The surface this binder covers is a short, acidic helix with an exposed tryptophan, together with the loops and strands beside it. It belongs to an amidohydrolase sequence from Bacteria candidate phyla, and the binder is a 76-residue minibinder.

Target: MIYLLINAVVHTHDDSLPIAQALAVRDGRIVEVGGSDEILWLREDDYEVIDLDGRTVVPVSGMLAPGKPANFNVLDGENTVEAWLEGVRRMVRP

Starting binder: MLTATEQYERNARRVERLRHSRAARAVVRRIRRVMRELARAKEQSGGELLPTPENIALLEEVERLLDEAQRIADAA

This is the structural model for those sequences.
């Protein structure tokens, strides 16, 4: 399953690209990190596009870079609203 | 006369109309890679695609590939 998470503020913790706006996730791993419009061009019919509505994405540990596990939290302000562990999305109840 | 940004946007709409074609899938995938490069360049220039020789060449390549993808889709 391939997910394109767009329209976000992604804190990558990767010095070569510290802040991005989108991620592509495939089979529990990050495939691409970059701009929202750029990442949207990866879309095919069986991909799922998730608009994060300007929310912040932070890694659970390590960094968000191609080849790394898709382990991150989605924040709305200071509150975690989604947790992703090895590409498995879990909504966090308010 | 279309600007480079307007040509990019028109080409994006053409790609969207072809995205479901199984017959043209490989050509459409190639177009998407070039459009991704153009999107990156556009973002680096503050949201406008500069009409550099490189960007114009990429837009022309996209248009050639779109014509090919359309021929394949129409024949299927």
């Amino acid at each position: 399953m391939i997910y394109l998470l767009i329209n976000a503020v992604v804190h990558t913790h990767d010095d070569s690209l510290p802040i991005a706006q989108a991620l592509a996730v495939r089979d529990g791993r990050i495939v691409e990190v970059g701009g929202s419009d750029e990442i949207l061009w990866l879309r095919e019919d069986d991909y799922e596009v998730i608009d994060l509505d300007g929310r912040t994405v932070v890694p659970v540990s390590g960094m968000l870079a191609p080849g790394k596990p898709a382990n991150f939290n989605v924040l709305d302000g200071e509150n975690t609203v989604e947790a992703w562990l090895e590409g498995v999305r879990r909504m966090v109840r308010p | 006369m279309l600007t480079a940004t307007e040509q990019y946007e028109r080409n994006a709409r053409r790609v969207e109309r072809l995205r479901h074609s199984r017959a043209a899938r490989a050509v459409v995938r190639r177009i998407r890679r070039v459009m991704r490069e153009l999107a990156r360049a556009k973002e680096q220039s503050g949201g406008e695609l500069l009409p550099t020789p490189e960007n114009i060449a990429l837009l022309e390549e996209v248009e050639r590939l779109l014509d090919e993808a359309q021929r394949i889709a129409d024949a299927a």

Every structure and outcome here is a computed prediction, with no experiment behind it.

At the start, binder Y8, A12 and V15 on the first helix and R32, M35 and R36 on the second surround target W41. Binder R36 and R40 form salt bridges with target E38, while binder R19 and H20 reach from a loop to target D45. Each step makes its swaps in the binder and is compared with the baseline, the best design so far.

Q: Suppose I introduce M35Y and E43I. What happens to binding?

A: Predicted binding falls sharply. On the second helix, M35 lies against target W41, and binder E43 hydrogen-bonds to the backbone of target D37. The variant has no reliable docked arrangement, so its contacts are unknown. A rigid tyrosine may not fit where a flexible methionine does, but either swap could be responsible.

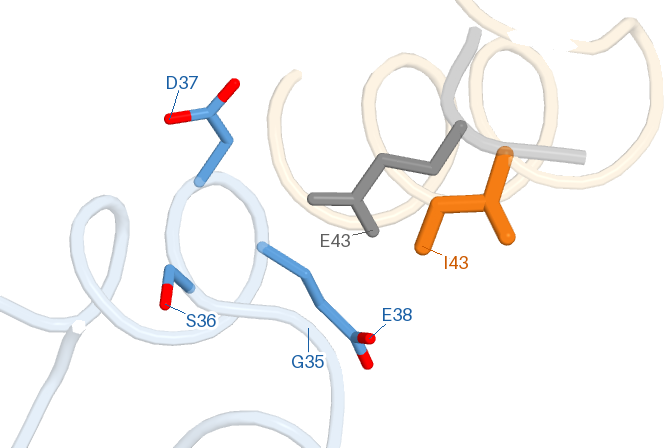
E43I laid onto the earlier design's pose near target G35, S36, D37 and E38, with the old side chain gray, the new one orange and the target blue. Each close-up shows one of several predicted models, with close polar atoms joined by dashes; the text counts only contacts that most of the models share.

Q: Is the E43Q variant expected to keep, gain or lose binding?

A: It is likely to keep it, so the baseline stands. Glutamine removes a negative charge near target D37 and E38 and trades the hydrogen bond to D37 for one to target Q21. Binder R32 also loses its bond to the backbone of target R43, so gains and losses may cancel.

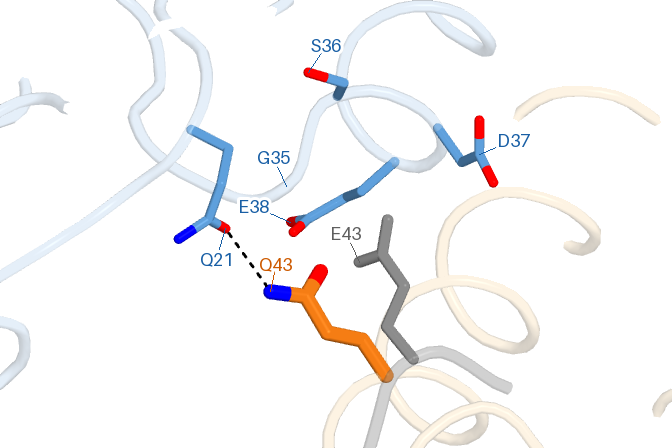
E43Q with target Q21, G35, S36, D37 and E38.

Q: Does the H20N variant bind better or worse than the baseline?

A: Neither; the prediction is about the same, and H20 stays. The loop histidine hydrogen-bonds to target D45, whereas asparagine makes no lasting contact. That bond appears to contribute little.

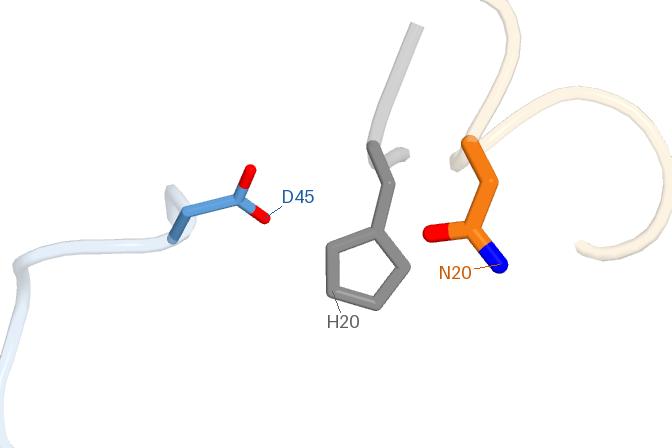
H20N with target D45.

Q: Weaker or stronger: the binder with R19N and M35V?

A: Weaker, as modelled. Binder R19 forms a salt bridge with target D45, though it also sits near the positive target R43. Asparagine gives up that charge, and valine is shorter than methionine and less suited to a helix. The variant cannot be placed with confidence, and the two effects cannot be separated.

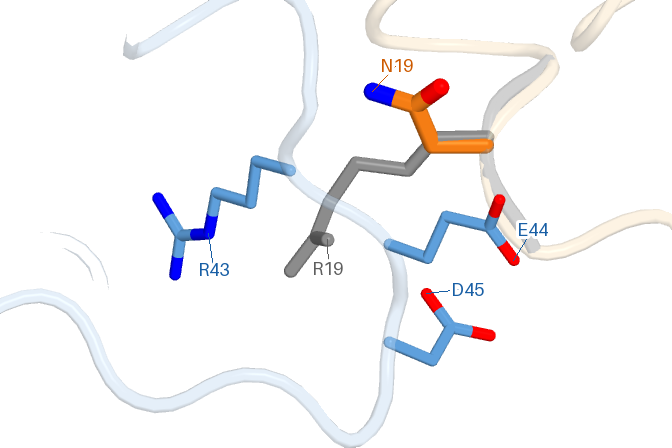
R19N laid onto the earlier design's pose near target R43, E44 and D45.

Q: What happens to binding if I introduce V15F and A26P?

A: Predicted binding increases, and both swaps enter the baseline. Phenylalanine, like valine, rests against target W41, but offers a broad aromatic face, while binder R32 stops packing there. Position 26, early in the second helix, has no steady hold on the target with either residue. Better packing by F15 is plausible, though proline could help by shaping the backbone.

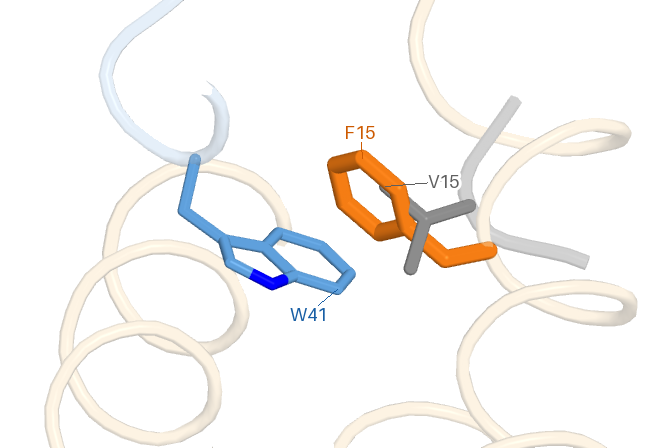
V15F with target W41.

Q: Should the E43A variant keep, gain or lose binding?

A: It is likely to lose binding. In this baseline, binder E43 lies against target G35, close to the like charge of target E38. Alanine removes the repulsion but also the contact, which suggests that reaching this surface is worth more than shedding the charge.

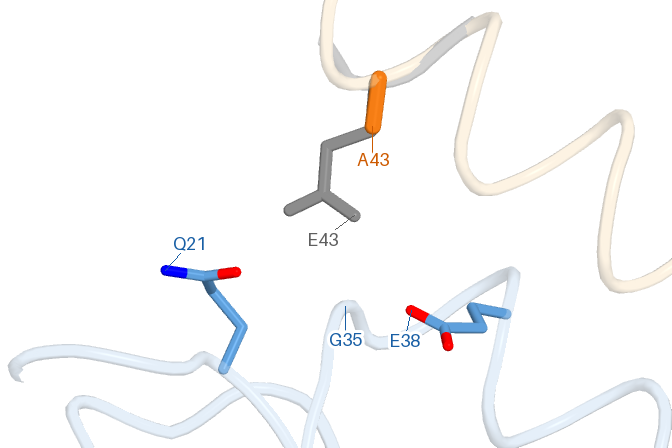
E43A with target Q21, G35 and E38.

Q: Does the variant with F15A and M35Q bind better or worse than the baseline?

A: Much worse, by prediction. Both original side chains press on target W41, and without them no dependable pose emerges. Alanine removes a ring and glutamine makes a nonpolar contact polar, so either could undermine the packing around the tryptophan.

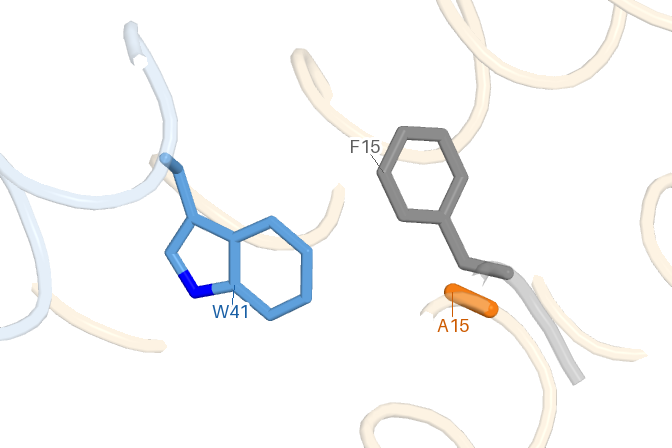
F15A with target W41.

Q: Weaker or stronger: the binder with F15W and A39G?

A: Far weaker in the model, with no trustworthy pose. Tryptophan may be too bulky for the place F15 occupies beside target W41. Glycine removes the methyl group that binder A39 sets against target D37 and E38, and it tends to loosen helices. Neither swap is isolated.

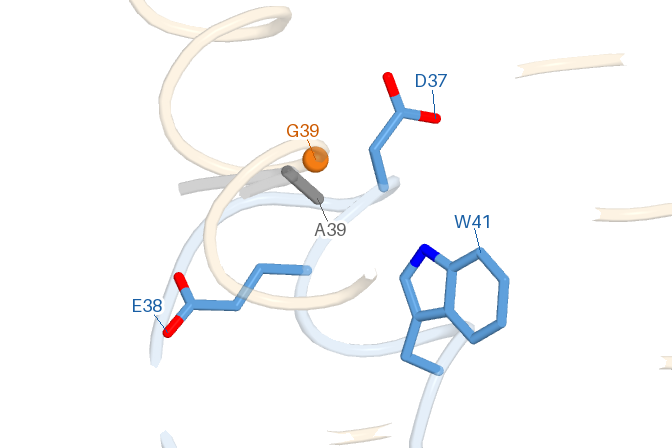
A39G with target D37, E38 and W41.

Q: Suppose I introduce M35Q alone. What happens to binding?

A: Predicted binding drops steeply. Glutamine still lies against target W41, so the mere presence of a contact does not explain the result. The likely difference is chemical: a polar amide is costlier to bury against the ring than methionine's thioether. This swap could be enough to explain the loss with F15A and M35Q, leaving the cost of F15A unknown.

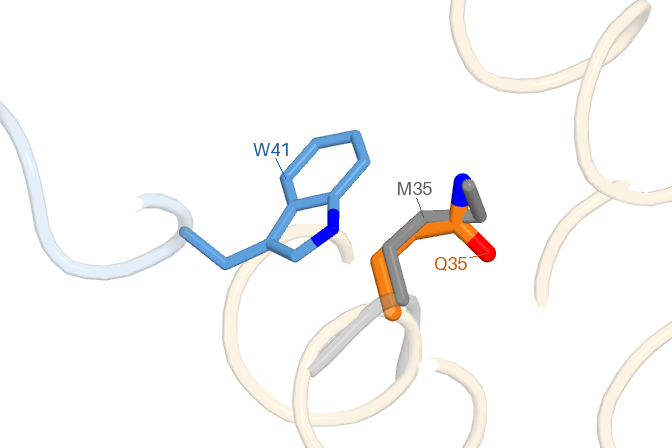
M35Q with target W41.

Q: With R40Q and E43T, is the binder expected to keep, gain or lose binding?

A: It is likely to lose a great deal. Binder Q40 still packs against target E38 but cannot form arginine's salt bridge, and T43 loses the contact with target G35. A new salt bridge from binder K42 to target D37 evidently does not make up for the pair.

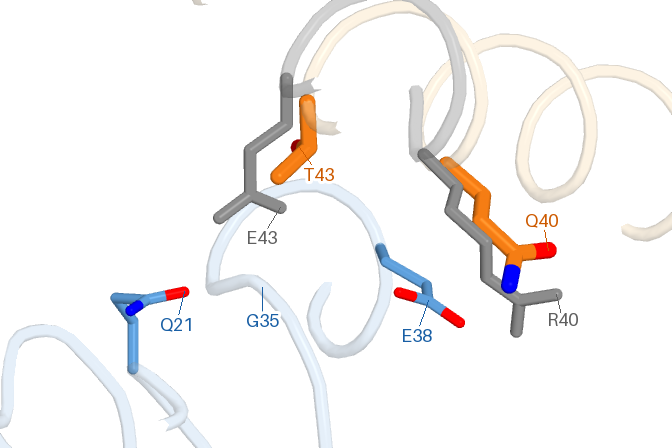
E43T and R40Q with target Q21, G35 and E38.

Q: Does the variant with R19H and H20D bind better or worse than the baseline?

A: Worse; computed binding drops. Neither new loop residue holds on to the target. The repulsion from target R43 goes, but so does the hydrogen bond to target D45, and aspartate is a poor partner for that acid. Elsewhere, binder E16 and K42 gain salt bridges to target R43 and D37, while binder R36 loses its packing on target E32 and its bridge to target E38. Since H20N is tolerated, the disturbance of R36 may matter more than the lost hydrogen bond.

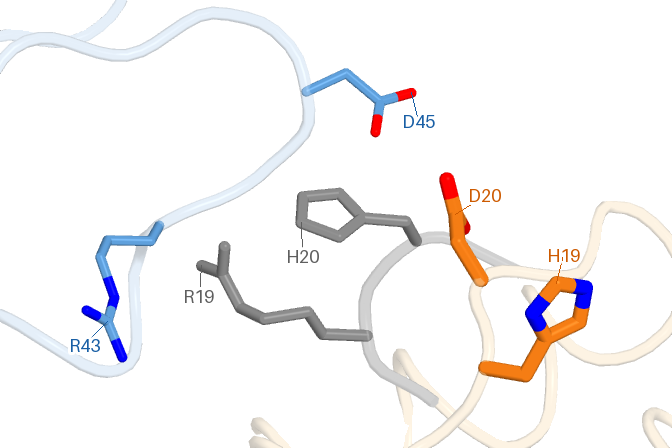
H20D and R19H with target R43 and D45.

Q: Weaker or stronger: the binder with R40N?

A: Much weaker, as predicted, and the model finds no convincing placement. Binder R40 both packs against target E38 and pairs with its charge. Asparagine is short, neutral and less comfortable in a helix. This single swap suggests that the position needs arginine's reach, its charge or both.

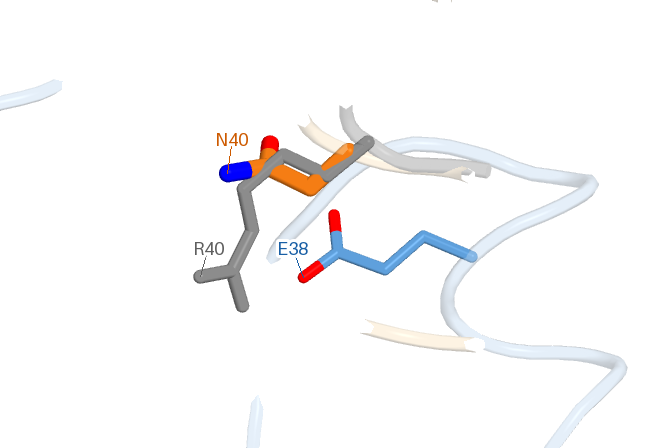
R40N with target E38.

Q: What happens to binding if I introduce E43F?

A: Predicted binding increases, and F43 joins the baseline. Glutamate packs only against target G35, whereas phenylalanine spreads over target L17, Q21, G34 and G35 and brings no charge near target E38. Glycines leave backbone exposed for a flat ring to lie on. Because glutamine changes little and alanine does worse, the added coverage probably matters more than neutrality. Binder K42 also gains its bridge to target D37, while binder H20 releases target D45.

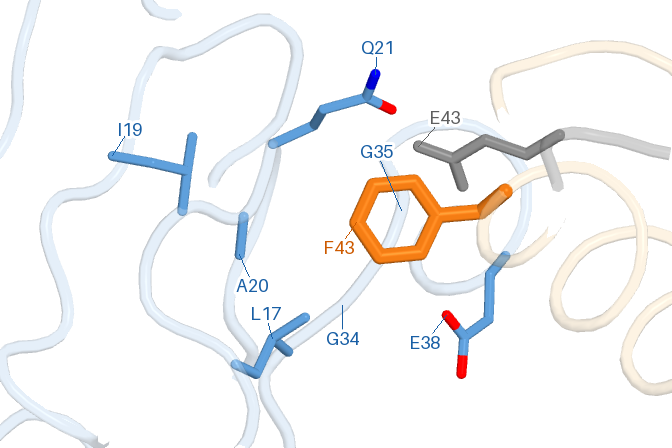
E43F with target L17, I19, A20, Q21, G34, G35 and E38.

Q: Is the variant with R36Y and R40Q likely to keep, gain or lose binding?

A: It is expected to lose heavily. Binder Y36 keeps the packing on target E38, W41 and L42, but loses contact with target E32 and the salt bridges to E32 and E38. Binder Q40 offers E38 a hydrogen bond in place of a salt bridge, and binder Y8 gains one to target D37. Neutral contacts seem a poor substitute for positive charge here, though each swap's share is unknown.

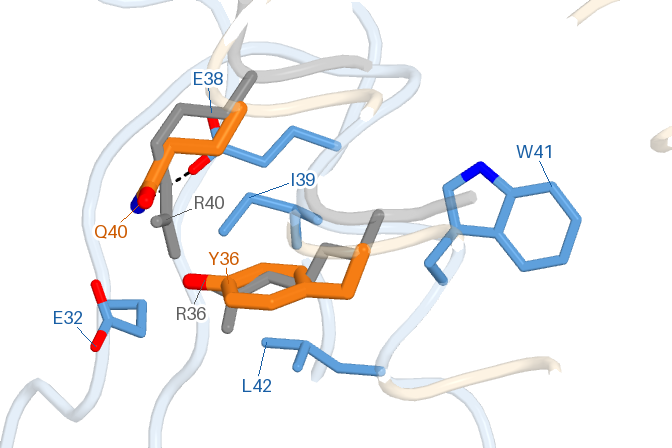
R36Y and R40Q with target E32, E38, I39, W41 and L42.

Q: Does the R33K variant bind better or worse than the baseline?

A: Neither; it is predicted to be about the same, and R33 stays. The swap preserves the charge at a position on the second helix where neither side chain engages the target.

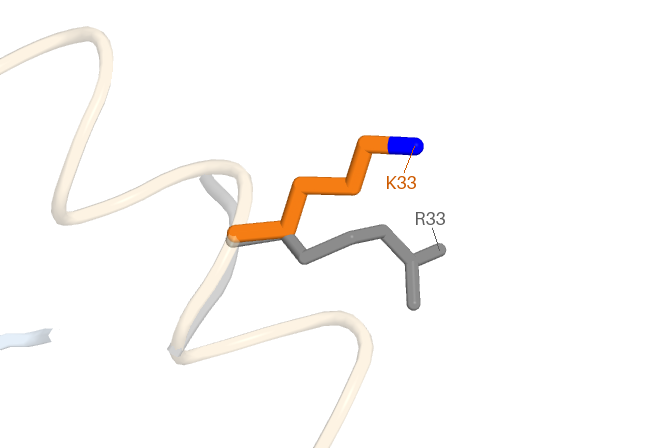
R33K, with no target residue close enough to be drawn.

Q: Weaker or stronger: the binder with Y8H?

A: Weaker, in the prediction. Binder Y8 hydrogen-bonds to target W41, and the shorter histidine makes no steady contact. Binder A39 and K42 also lose hold of target D37, so the tyrosine may help seat the neighbouring helix as well.

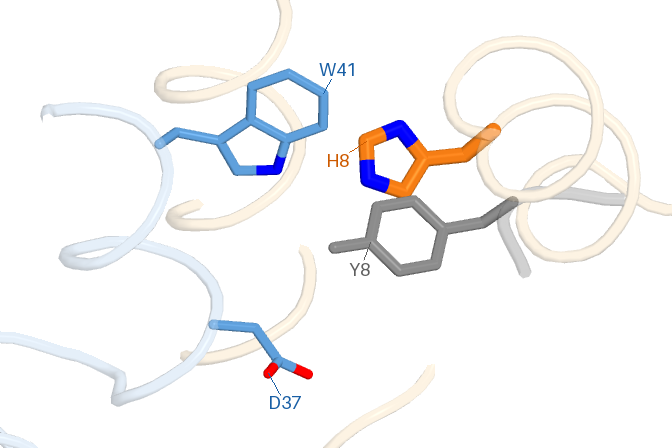
Y8H with target D37 and W41.

Q: Suppose I introduce R22P and R32K. What happens to binding?

A: Predicted binding increases, and both swaps are kept. Binder K32 retains arginine's packing on target W41 and its hydrogen bond to the backbone of target R43, and adds a salt bridge to target E44. Binder R36 gains a bond to the backbone of target E38. Position 22 stays off the target, though proline may stiffen its loop, so the credit cannot go to lysine alone.

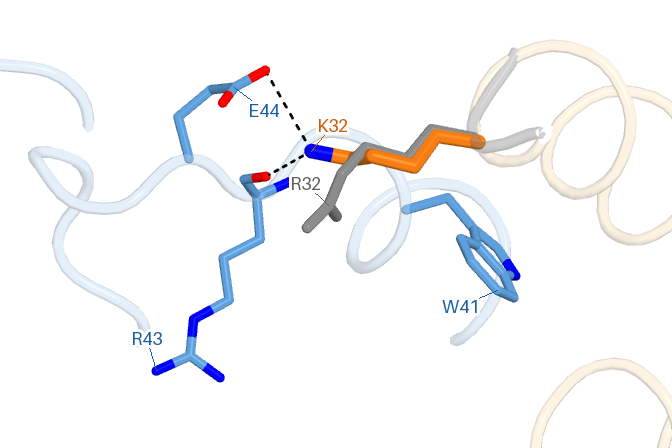
R32K with target W41, R43 and E44.

This last baseline is the best design overall. It carries V15F, R22P, A26P, R32K and E43F, and is predicted to bind far better than the start, with a confidently modelled interface.

Final binder: MLTATEQYERNARRFERLRHSPAARPVVRRIKRVMRELARAKFQSGGELLPTPENIALLEEVERLLDEAQRIADAA

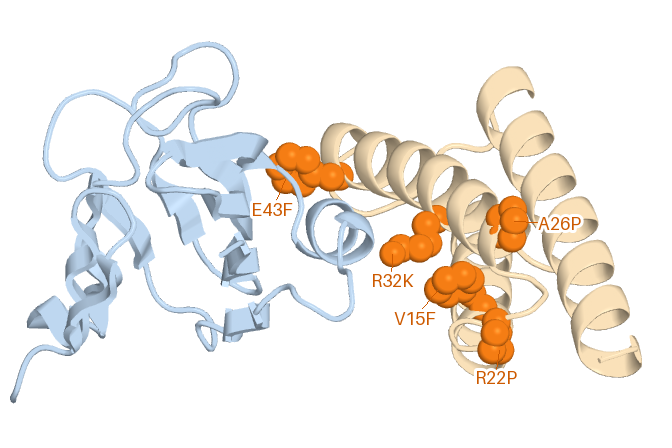
The final complex, with the target pale blue, the binder pale orange and the side chains that differ from the start as orange spheres.

The predictions favor a binder that encloses target W41 with nonpolar side chains, at binder A12, F15 and M35, and hydrogen-bonds to it through Y8. They favor long, positive side chains facing the acids: binder R36 and R40 at target E38, R36 also at target E32, K32 at target E44 and K42 at target D37. Binder position 43 does best with an aromatic ring over target L17, Q21, G34 and G35, while the loop's hydrogen bond to target D45 looks dispensable.

They argue against a polar amide at binder position 35, a short neutral residue at 40, and shortening the side chain at 8 or trimming 43 to alanine. Replacing R36, A39 or the loop's R19, or moving away from phenylalanine at 15, also looks risky, although that evidence comes only from paired swaps.